# Side-chain replacements in an antibody Fv against a transketolase-like domain protein

The target was a transketolase-like pyrimidine-binding domain-containing protein: MMSHTNTQRHNSRARFFQGLIKLAEKDSSIILLTNDVGYSFVEKFAQLYPKQFLNCGIMEQTITGIAAGLALAGKKPYYYSMIPFVIMRNYEQLRNDILLQGLNVKLVAVQGGESYKFLGESHNMVCDDEDIKLLTHLPVDIYIPGEEGDVVEKTVEATYNIQKPAYIRL

The starting Fv, with its heavy chain (HC) and light chain (LC) each numbered sequentially, was: VH: EVQLVESGGGLVQPGGSLRLSCAASGFKLTTASIHWVRQAPGKGLEWVASINPRLKSTSYADSVKGRFTISADTSKNTAYLQMNSLRAEDTAVYYCARSLSILRKDLEFDYWGQGTLVTVSS VL: DIQMTQSPSSLSASVGDRVTITCRASQSISTDLAWYQQKPGKAPKLLIYSADVLESGVPSRFSGSRSGTDFTLTISSLQPEDFATYYCQQDSSNSATFGQGTKVEIK

Here is the predicted structure of the unmutated complex.
């Protein structure tokens, strides 16, 4: 019972990755990047498309540079991790290598729930919308799709088709 | 089944006020931006105002700045346009519309309401 | 402010014709342009976003293209249901700006 309730809290994540899996089936230029953490949705993508998946370990600054290089080479990188690892530990590289250059990189971030609080503030935000506050002065589109209606599926489609940097909080 | 339903239009004298409502269903306002776009009879489309209900940030066309106020009540999933000091040139069908980005302009309006007519005449 | 100049203001064409509508931005807007169709008495409907991406459910006879600051909506084979007014809209500034519209009449 508890596991079903917790799974439903993150319905947007499952729906986003189902959409990304469908796109990756038809587009081999999609590359999923992550730092060395166990995410259930990432494991399914990696199993289905091992040539389109890169687990770079705990090297967020390097992952950001790899994503920029992939975008310059014509690939469509998606960097998925917890919020601090997607936009904070790598902030200078994100700002300079991706955002100010307008590169087609999708930054896909999640906030840890109550079960992840034991990892402390290094894995979580210290205030509501801290991520948005950090990004608001930078040239990046921001999406926070909820779970109602078609907003998740529309976000997957729009961000895939719009070849600009985007930040997507799931 | 995303829907936007406008209401509150009608006939009003110059200098008067109206409040328009845009009731949203099938999504939460906190996941999107809401816009008002108007169309005078026989004329083209004119953007009026925008709100990001999550951030409570707003923007307005110069033609309505100082007279119109856009707002949102996320608990009722409804956006509003308070129109004051109305003029004849404000006569139009007022549409509300949705866009998916909550910050920065990726402002394609993927869903529109049916519109509500506002007529400003004596 | 970014101005959108849309042309022609109206045109008449026959079923089956190829129809082209253009929109010019006063400055670079990259690919931040959308096209809408509006039938009389109805709300506008999104056809194309990001200059050339077809919205879901829109027939494939509609297409968009870009050359610099010039944007084109093409209807490859006009159908009776395509009688409508078409608007471009830039979405790269702090405000949305629409073109003046193009009325397409079927002869």
């Amino acid at each position: 019972m508890m596991s079903h309730t917790n799974t439903q809290r993150h319905n947007s994540r499952a729906r986003f990755f189902q959409g990304l899996i469908k796109l990756a089936e038809k587009d081999s230029s999609i590359i999923l990047l992550t730092n060395d953490v166990g995410y259930s949705f990432v494991e399914k993508f990696a199993q289905l498309y091992p040539k389109q998946f890169l687990n770079c370990g705990i090297m967020e600054q390097t992952i950001t540079g790899i994503a920029a290089g992939l975008a310059l080479a014509g690939k469509k990188p998606y960097y998925y991790s917890m919020i601090p690892f997607v936009i904070m530990r790598n902030y200078e590289q994100l700002r300079n290598d991706i955002l100010l250059q307008g590169l087609n990189v999708k930054l896909v971030a999640v906030q840890g729930g109550e079960s992840y609080k034991f990892l402390g503030e290094s894995h979580n935000m210290v205030c509501d919308d801290e991520d948005i506050k950090l990004l608001t002065h930078l040239p990046v589109d921001i999406y926070i799709p909820g779970e109602e209606g078609d907003v998740v599926e529309k976000t997957v489609e729009a961000t895939y088709n719009i070849q600009k940097p985007a930040y997507i909080r799931l | 089944e995303v829907q936007l339903v406008e209401s509150g239009g009608g006939l009003v004298q110059p200098g008067g006020s109206l409040r328009l409502s845009c009731a949203a269903s099938g999504f939460k306002l906190t996941t999107a931006s809401i816009h008002w776009v108007r169309q005078a009879p026989g004329k083209g489309l004119e953007w009026v105002a925008s709100i990001n209900p999550r951030l409570k940030s707003t923007s307005y066309a110069d033609s309505v700045k100082g007279r119109f106020t856009i707002s949102a009540d996320t608990s009722k999933n409804t956006a509003y346009l308070q129109m004051n000091s109305l003029r004849a040139e404000d006569t139009a069908v007022y549409y509300c519309a949705r866009s998916l980005s909550i910050l920065r302009k990726d402002l394609e309006f993927d869903y529109w309401g049916q519109g509500t007519l506002v007529t400003v005449s004596s | 402010d970014i101005q959108m100049t849309q042309s022609p203001s109206s045109l008449s064409a026959s079923v089956g014709d190829r129809v082209t509508i253009t929109c010019r931005a006063s400055q670079s807007i990259s690919t931040d342009l959308a096209w809408y169709q509006q039938k009389p008495g109805k709300a506008p409907k999104l056809l194309i976003y990001s200059a050339d991406v077809l919205e879901s459910g829109v027939p494939s006879r509609f297409s968009g293209s870009r050359s610099g600051t010039d944007f084109t909506l093409t209807i490859s084979s006009l159908q009776p249901e395509d009688f409508a007014t078409y608007y471009c809209q830039q979405d790269s500034s702090n405000s949305a700006t629409f073109g003046q519209g193009t009325k397409v009449e079927i002869k």

All structures and effects described here are model predictions, and none has been checked by experiment.

Mutant 1 was HC T31R + LC S56Y. T31 rested against target I144 and P145, while S56 only grazed target E157. My read on this pair was a large predicted loss in affinity. The model could not place the mutant reliably. A long arginine may not have fitted the threonine's space, but the tyrosine could also have been responsible.

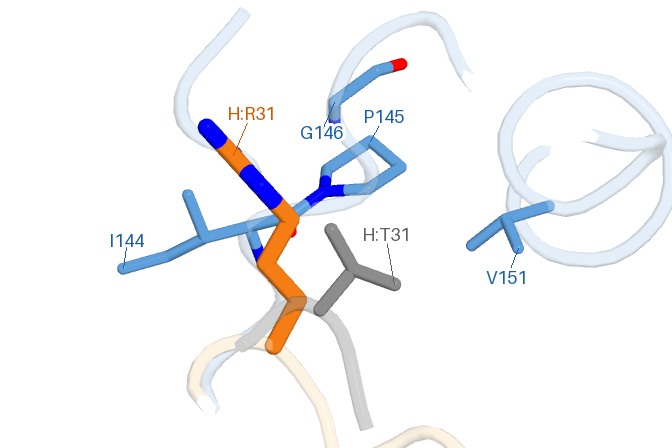
HC T31R near target I144, P145, G146 and V151, with the old side chain gray, the new one orange and the target blue. In every panel, a dashed line is a polar contact in that particular model; the text counts only contacts that most of the models share.

Mutant 2 was HC K105G, replacing a lysine that brushed target D141 and K164. It rendered the binder neither more nor less potent in the prediction. The glycine made no lasting contact, and the lysine had apparently contributed little.

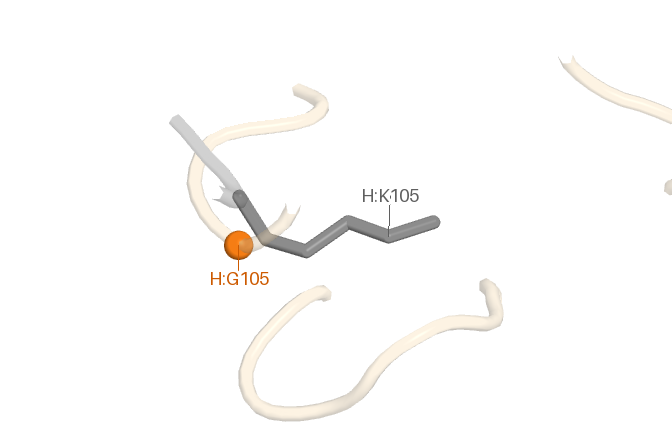
HC K105G, with no target residue close enough to be drawn.

Mutant 3 was HC K28H + LC Y49T. K28 lay against target E148, and the framework residue Y49 packed on target A158 and I162 and hydrogen-bonded to N161. According to the structural model, the pair decreased binding. H28 still met E148, but T49 lost all the tyrosine's contacts, making the shorter LC side chain the likelier cause.

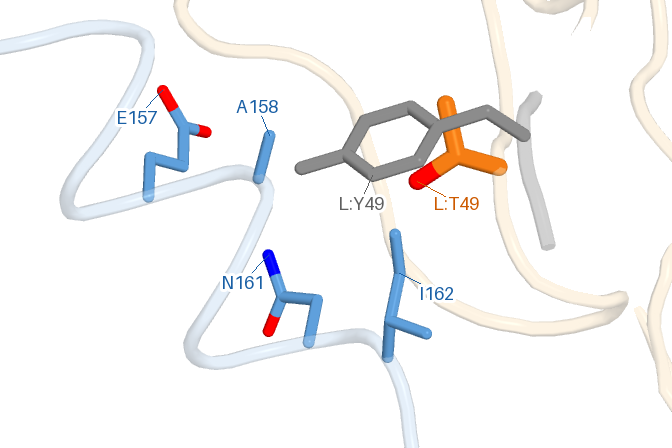
LC Y49T near target E157, A158, N161 and I162.

Mutant 4 was HC R104Y + LC S50F. R104 leaned on target D141, and S50 sat at the fringe of target N161 and I162. Following these replacements, the modelled complex was far less stable. No dependable binding geometry emerged. Either new aromatic ring might have crowded the interface.

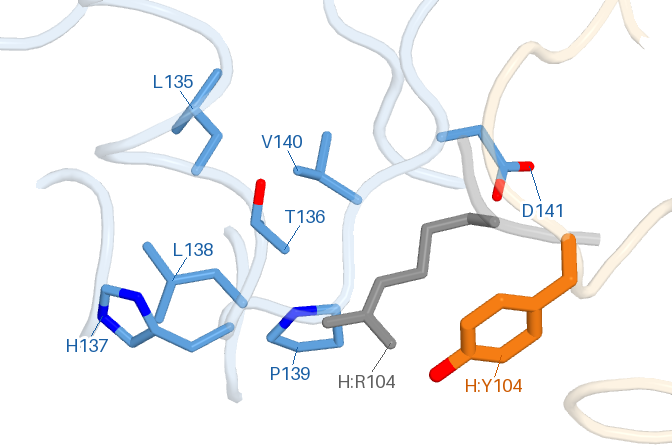
HC R104Y beside target residues L135 through D141.

Mutant 5 was HC R104G, removing the same arginine from beside target D141. With this replacement applied, predicted binding stayed flat. G104 just reached target V140 and D141, and LC Y49 lost its hydrogen bond to target N161. The arginine seemed dispensable, which suggested that mutant 4 had suffered from added bulk.

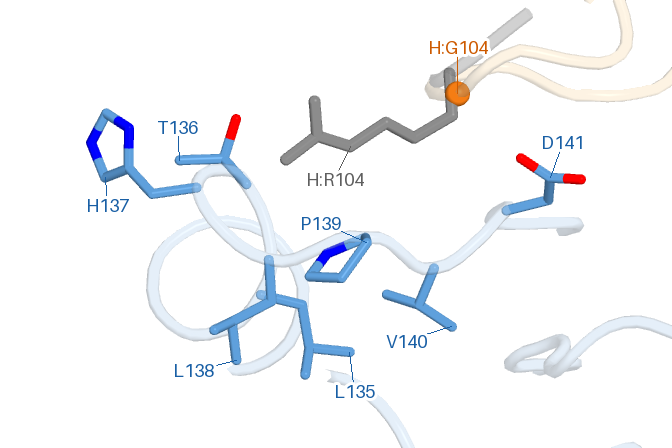
HC R104G beside target residues L135 through D141.

Mutant 6 was HC L100E, at a leucine nestled against target Y143, V151 and K154. What it produced was much weaker predicted binding. The model found no trustworthy arrangement for the complex. Despite the nearby lysine, a carboxylate probably paid too much for shedding water against a tyrosine ring and a valine.

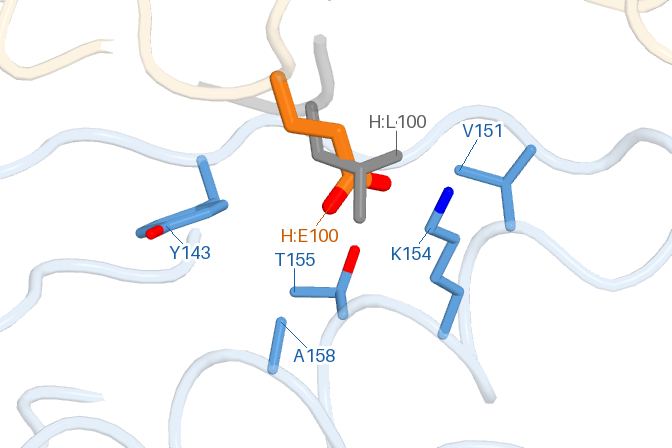
HC L100E near target Y143, V151, K154, T155 and A158.

Mutant 7 was HC L100V + LC Y49T, changing that leucine and the tyrosine that contacted target A158, N161 and I162. My read here was a predicted loss in affinity. V100 kept the leucine's three partners, T49 again lost hold of the target, and HC S101 lost its hydrogen bond to the target I142 backbone. Sharing Y49T with mutant 3 strengthened the case for the tyrosine, although it was never replaced alone.

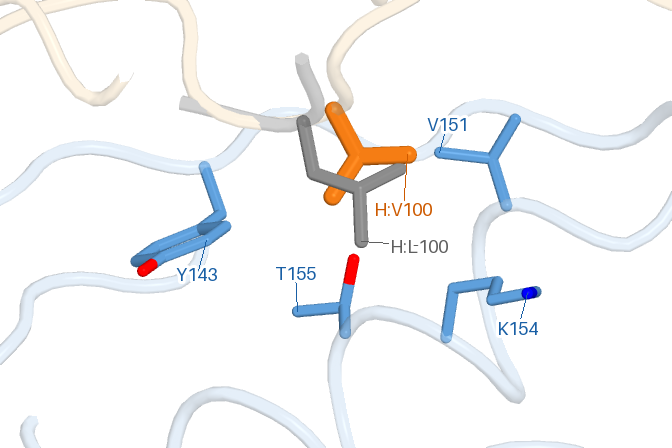
HC L100V near target Y143, V151, K154 and T155.

Mutant 8 was HC K28F, at the lysine lying against target E148. It left the binder's predicted potency about where it had been. Phenylalanine also packed on E148, so a positive charge did not appear necessary there.

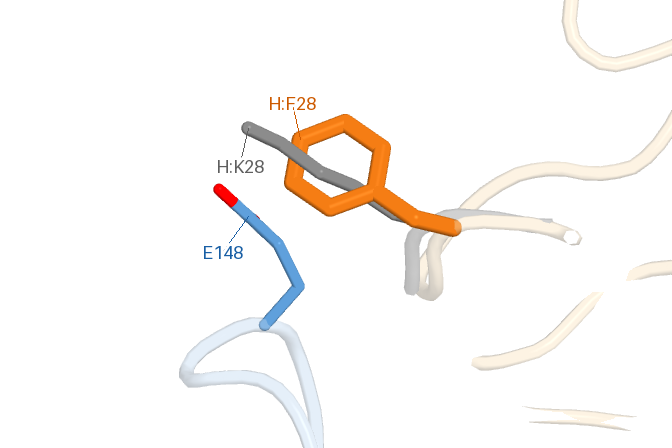
HC K28F beside target E148.

Mutant 9 was HC D106S. The aspartate hydrogen-bonded to target Y143 but sat close to the like charge of target D141. According to the structural model, the replacement increased binding, and this mutant became the parent sequence. S106 hydrogen-bonded to target D141 and K164. The gain probably came from relieving repulsion between two carboxylates, perhaps helped by the new bonds.

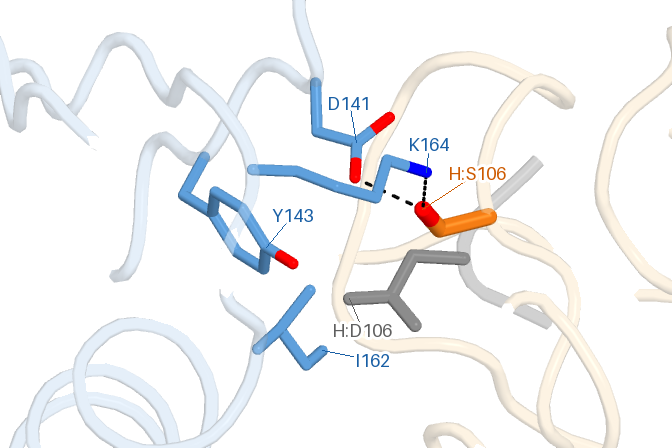
HC D106S near target D141, Y143, I162 and K164.

Mutant 10 was HC K105G + E108Q. In the new parent sequence, K105 packed on target P139, and E108 skimmed target I162. Following the two replacements, the complex was predicted to be more stable, and both were carried forward. The G105 backbone hydrogen-bonded to target D141, while Q108 lightly touched target A158 and I162. HC R104 gained packing on target V140 and hydrogen bonds to the T136 and L138 backbones, though HC S101 lost its bond to target I142. Glycine may have let the loop resettle. However, K105G had been neutral in the starting sequence, so the gain could have depended on E108Q or the earlier D106S.

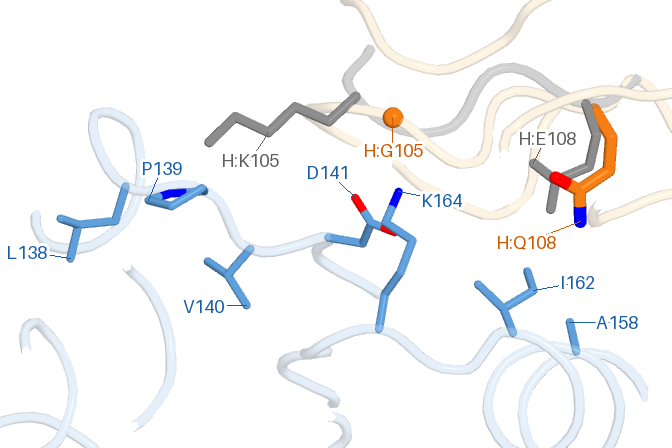
HC K105G + E108Q near target L138 through D141, A158, I162 and K164.

Mutant 11 was HC L100Q + I102D. L100 sat against target Y143, V151 and K154. I102 packed on target I142 and I144 and shared a backbone hydrogen bond with I142. With both replacements applied, predicted binding went down sharply. The model could not settle on a complex. As in mutant 6, polar groups on a largely nonpolar surface were the likely problem, though the two effects could not be separated.

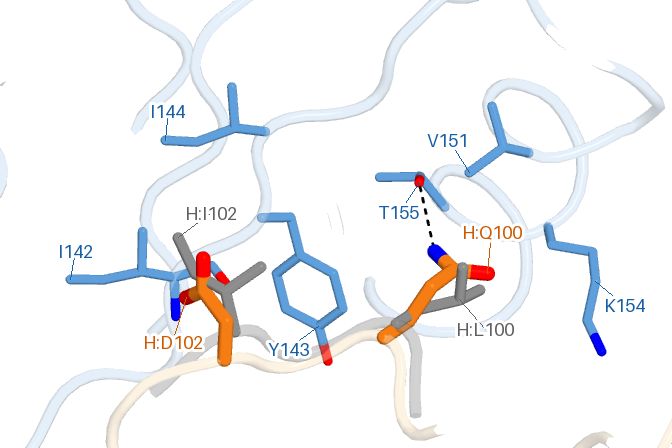
HC L100Q + I102D near target I142, Y143, I144, V151, K154 and T155.

Mutant 12 was HC T31S + L103H. T31 touched target I144 and P145, and L103 lay on target T136 and I142. What this pair produced was tighter predicted binding, and it became the parent sequence. S31 kept P145 and hydrogen-bonded to the target G146 backbone. H103 kept the leucine's packing and added a hydrogen bond to the target T136 backbone. Meanwhile, HC R104 let go of target T136 and V140, and HC G105 lost its bond to D141. Either new hydrogen bond, or both, may have outweighed those losses.

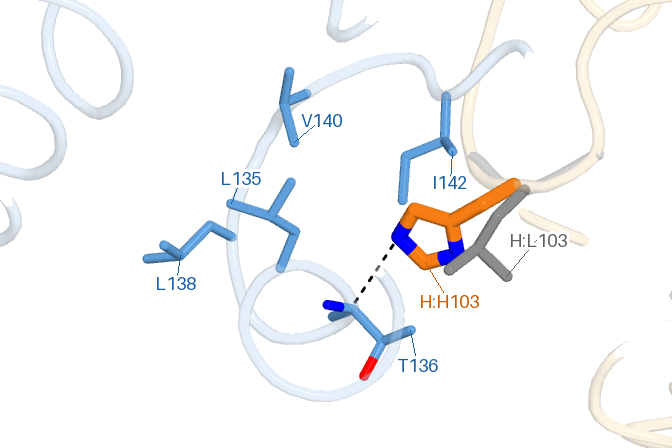
HC L103H near target L135, T136, L138, V140 and I142.

Mutant 13 was HC A32V, at an alanine with no consistent target contact. My read was probably no real difference in predicted affinity. Valine did not engage the target either, and HC L100 slipped off target V151 at no evident cost.

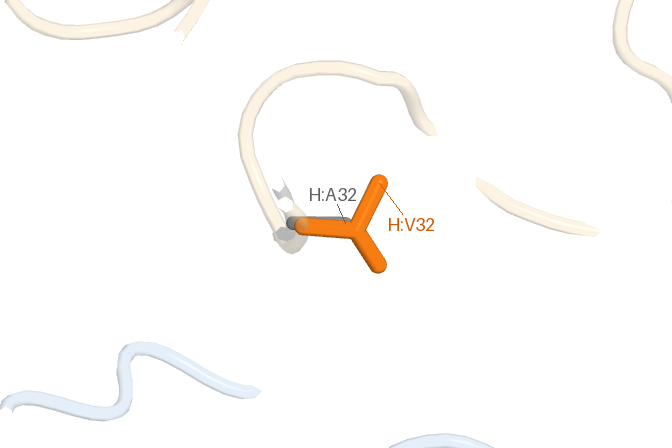
HC A32V, with no target residue close enough to be drawn.

Mutant 14 was HC L55I + LC S56I. L55 packed on target I132 and K133, and S56 grazed target E157. The pair rendered the binder no more and no less potent in the model. I55 retained only I132, I56 made no persistent contact, and HC K28 lost a salt bridge that it made with target E148 in the parent sequence. The lost contacts were probably peripheral.

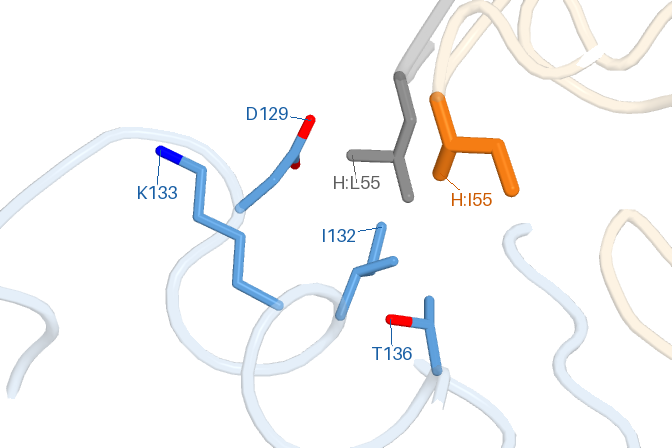
HC L55I near target D129, I132, K133 and T136.

Mutant 15 was HC I102V + S106Y. I102 held target I142 and I144, and S106 hydrogen-bonded to target D141 and K164. According to the structural model, binding was essentially unaffected. V102 preserved the packing and the backbone bond, whereas Y106 disengaged. HC S101 and H103 regained hydrogen bonds to the target I142 backbone, and HC R104 returned to target V140. These gains may have compensated, or the main benefit at position 106 may simply have been losing the acid.

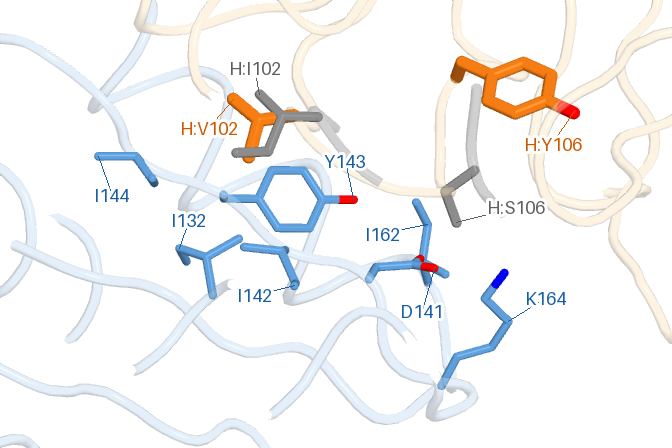
HC I102V + S106Y near target I132, D141 through I144, I162 and K164.

Mutant 16 was HC Y111E + LC E55D. Y111 was in marginal contact with target D150 and K154, and E55 formed a salt bridge with K154. Following these replacements, the modelled complex was about equally stable. The shorter D55 lost the salt bridge and E111 formed one with the same lysine, so one plausibly stood in for the other.

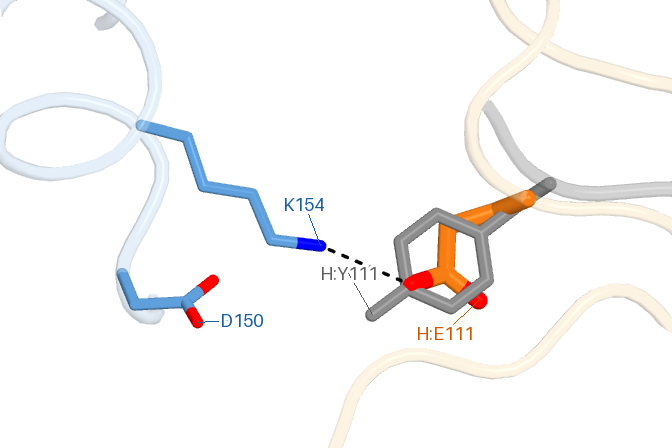
HC Y111E near target D150 and K154.

Mutant 17 was HC S31D + LC S56G. S31 packed on target P145 and hydrogen-bonded to the G146 backbone, while S56 lightly touched target E157. With the pair applied, predicted binding stayed level. D31 kept the hydrogen bond but not the packing, and G56 made no regular contact. A short polar side chain seemed sufficient at HC position 31.

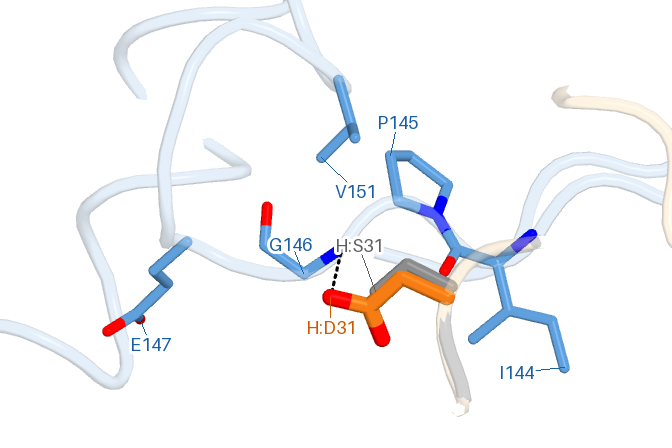
HC S31D near target I144, P145, G146, E147 and V151.

The best design overall was mutant 12, carrying HC T31S + L103H + K105G + D106S + E108Q and an unchanged LC. It had a confidently modelled interface and was predicted to bind far better than the starting Fv.

Its sequence was: VH: EVQLVESGGGLVQPGGSLRLSCAASGFKLTSASIHWVRQAPGKGLEWVASINPRLKSTSYADSVKGRFTISADTSKNTAYLQMNSLRAEDTAVYYCARSLSIHRGSLQFDYWGQGTLVTVSS VL: DIQMTQSPSSLSASVGDRVTITCRASQSISTDLAWYQQKPGKAPKLLIYSADVLESGVPSRFSGSRSGTDFTLTISSLQPEDFATYYCQQDSSNSATFGQGTKVEIK

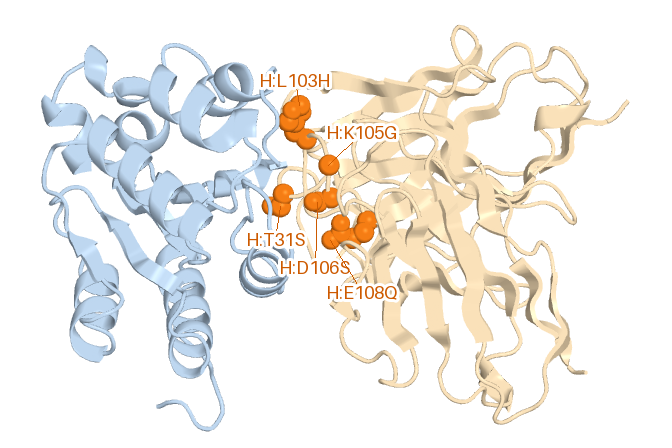
The whole final complex, with the target pale blue, the binder pale orange and side chains that differ from the start as orange spheres.

Against this target, the predictions favored an HC CDR3 loop lying along the strand from target D141 to Y143. Nonpolar side chains suited HC 100, against target Y143, V151 and K154, and HC 102, against target I142 and I144. Beside target D141, an uncharged residue at HC 106 did better than aspartate. Serine at HC 31 and histidine at HC 103, favored as a pair, combined packing with hydrogen bonds to the target backbone. Glycine at HC 105 and glutamine at HC 108 were likewise favored together.

Around that core, the models favored keeping LC Y49 against target A158, N161 and I162. They also retained acidic partners for target K154 (HC D110 and LC E55) and K164 (LC D32), and a salt bridge from HC R54 to target D129, though none of these was tested alone. The predictions argued against polar side chains at HC 100 or 102, an acid at HC 106 and a shortened LC 49. Less certainly, since these came only in pairs, they discouraged arginine at HC 31 and aromatic rings at HC 104, LC 50 or LC 56.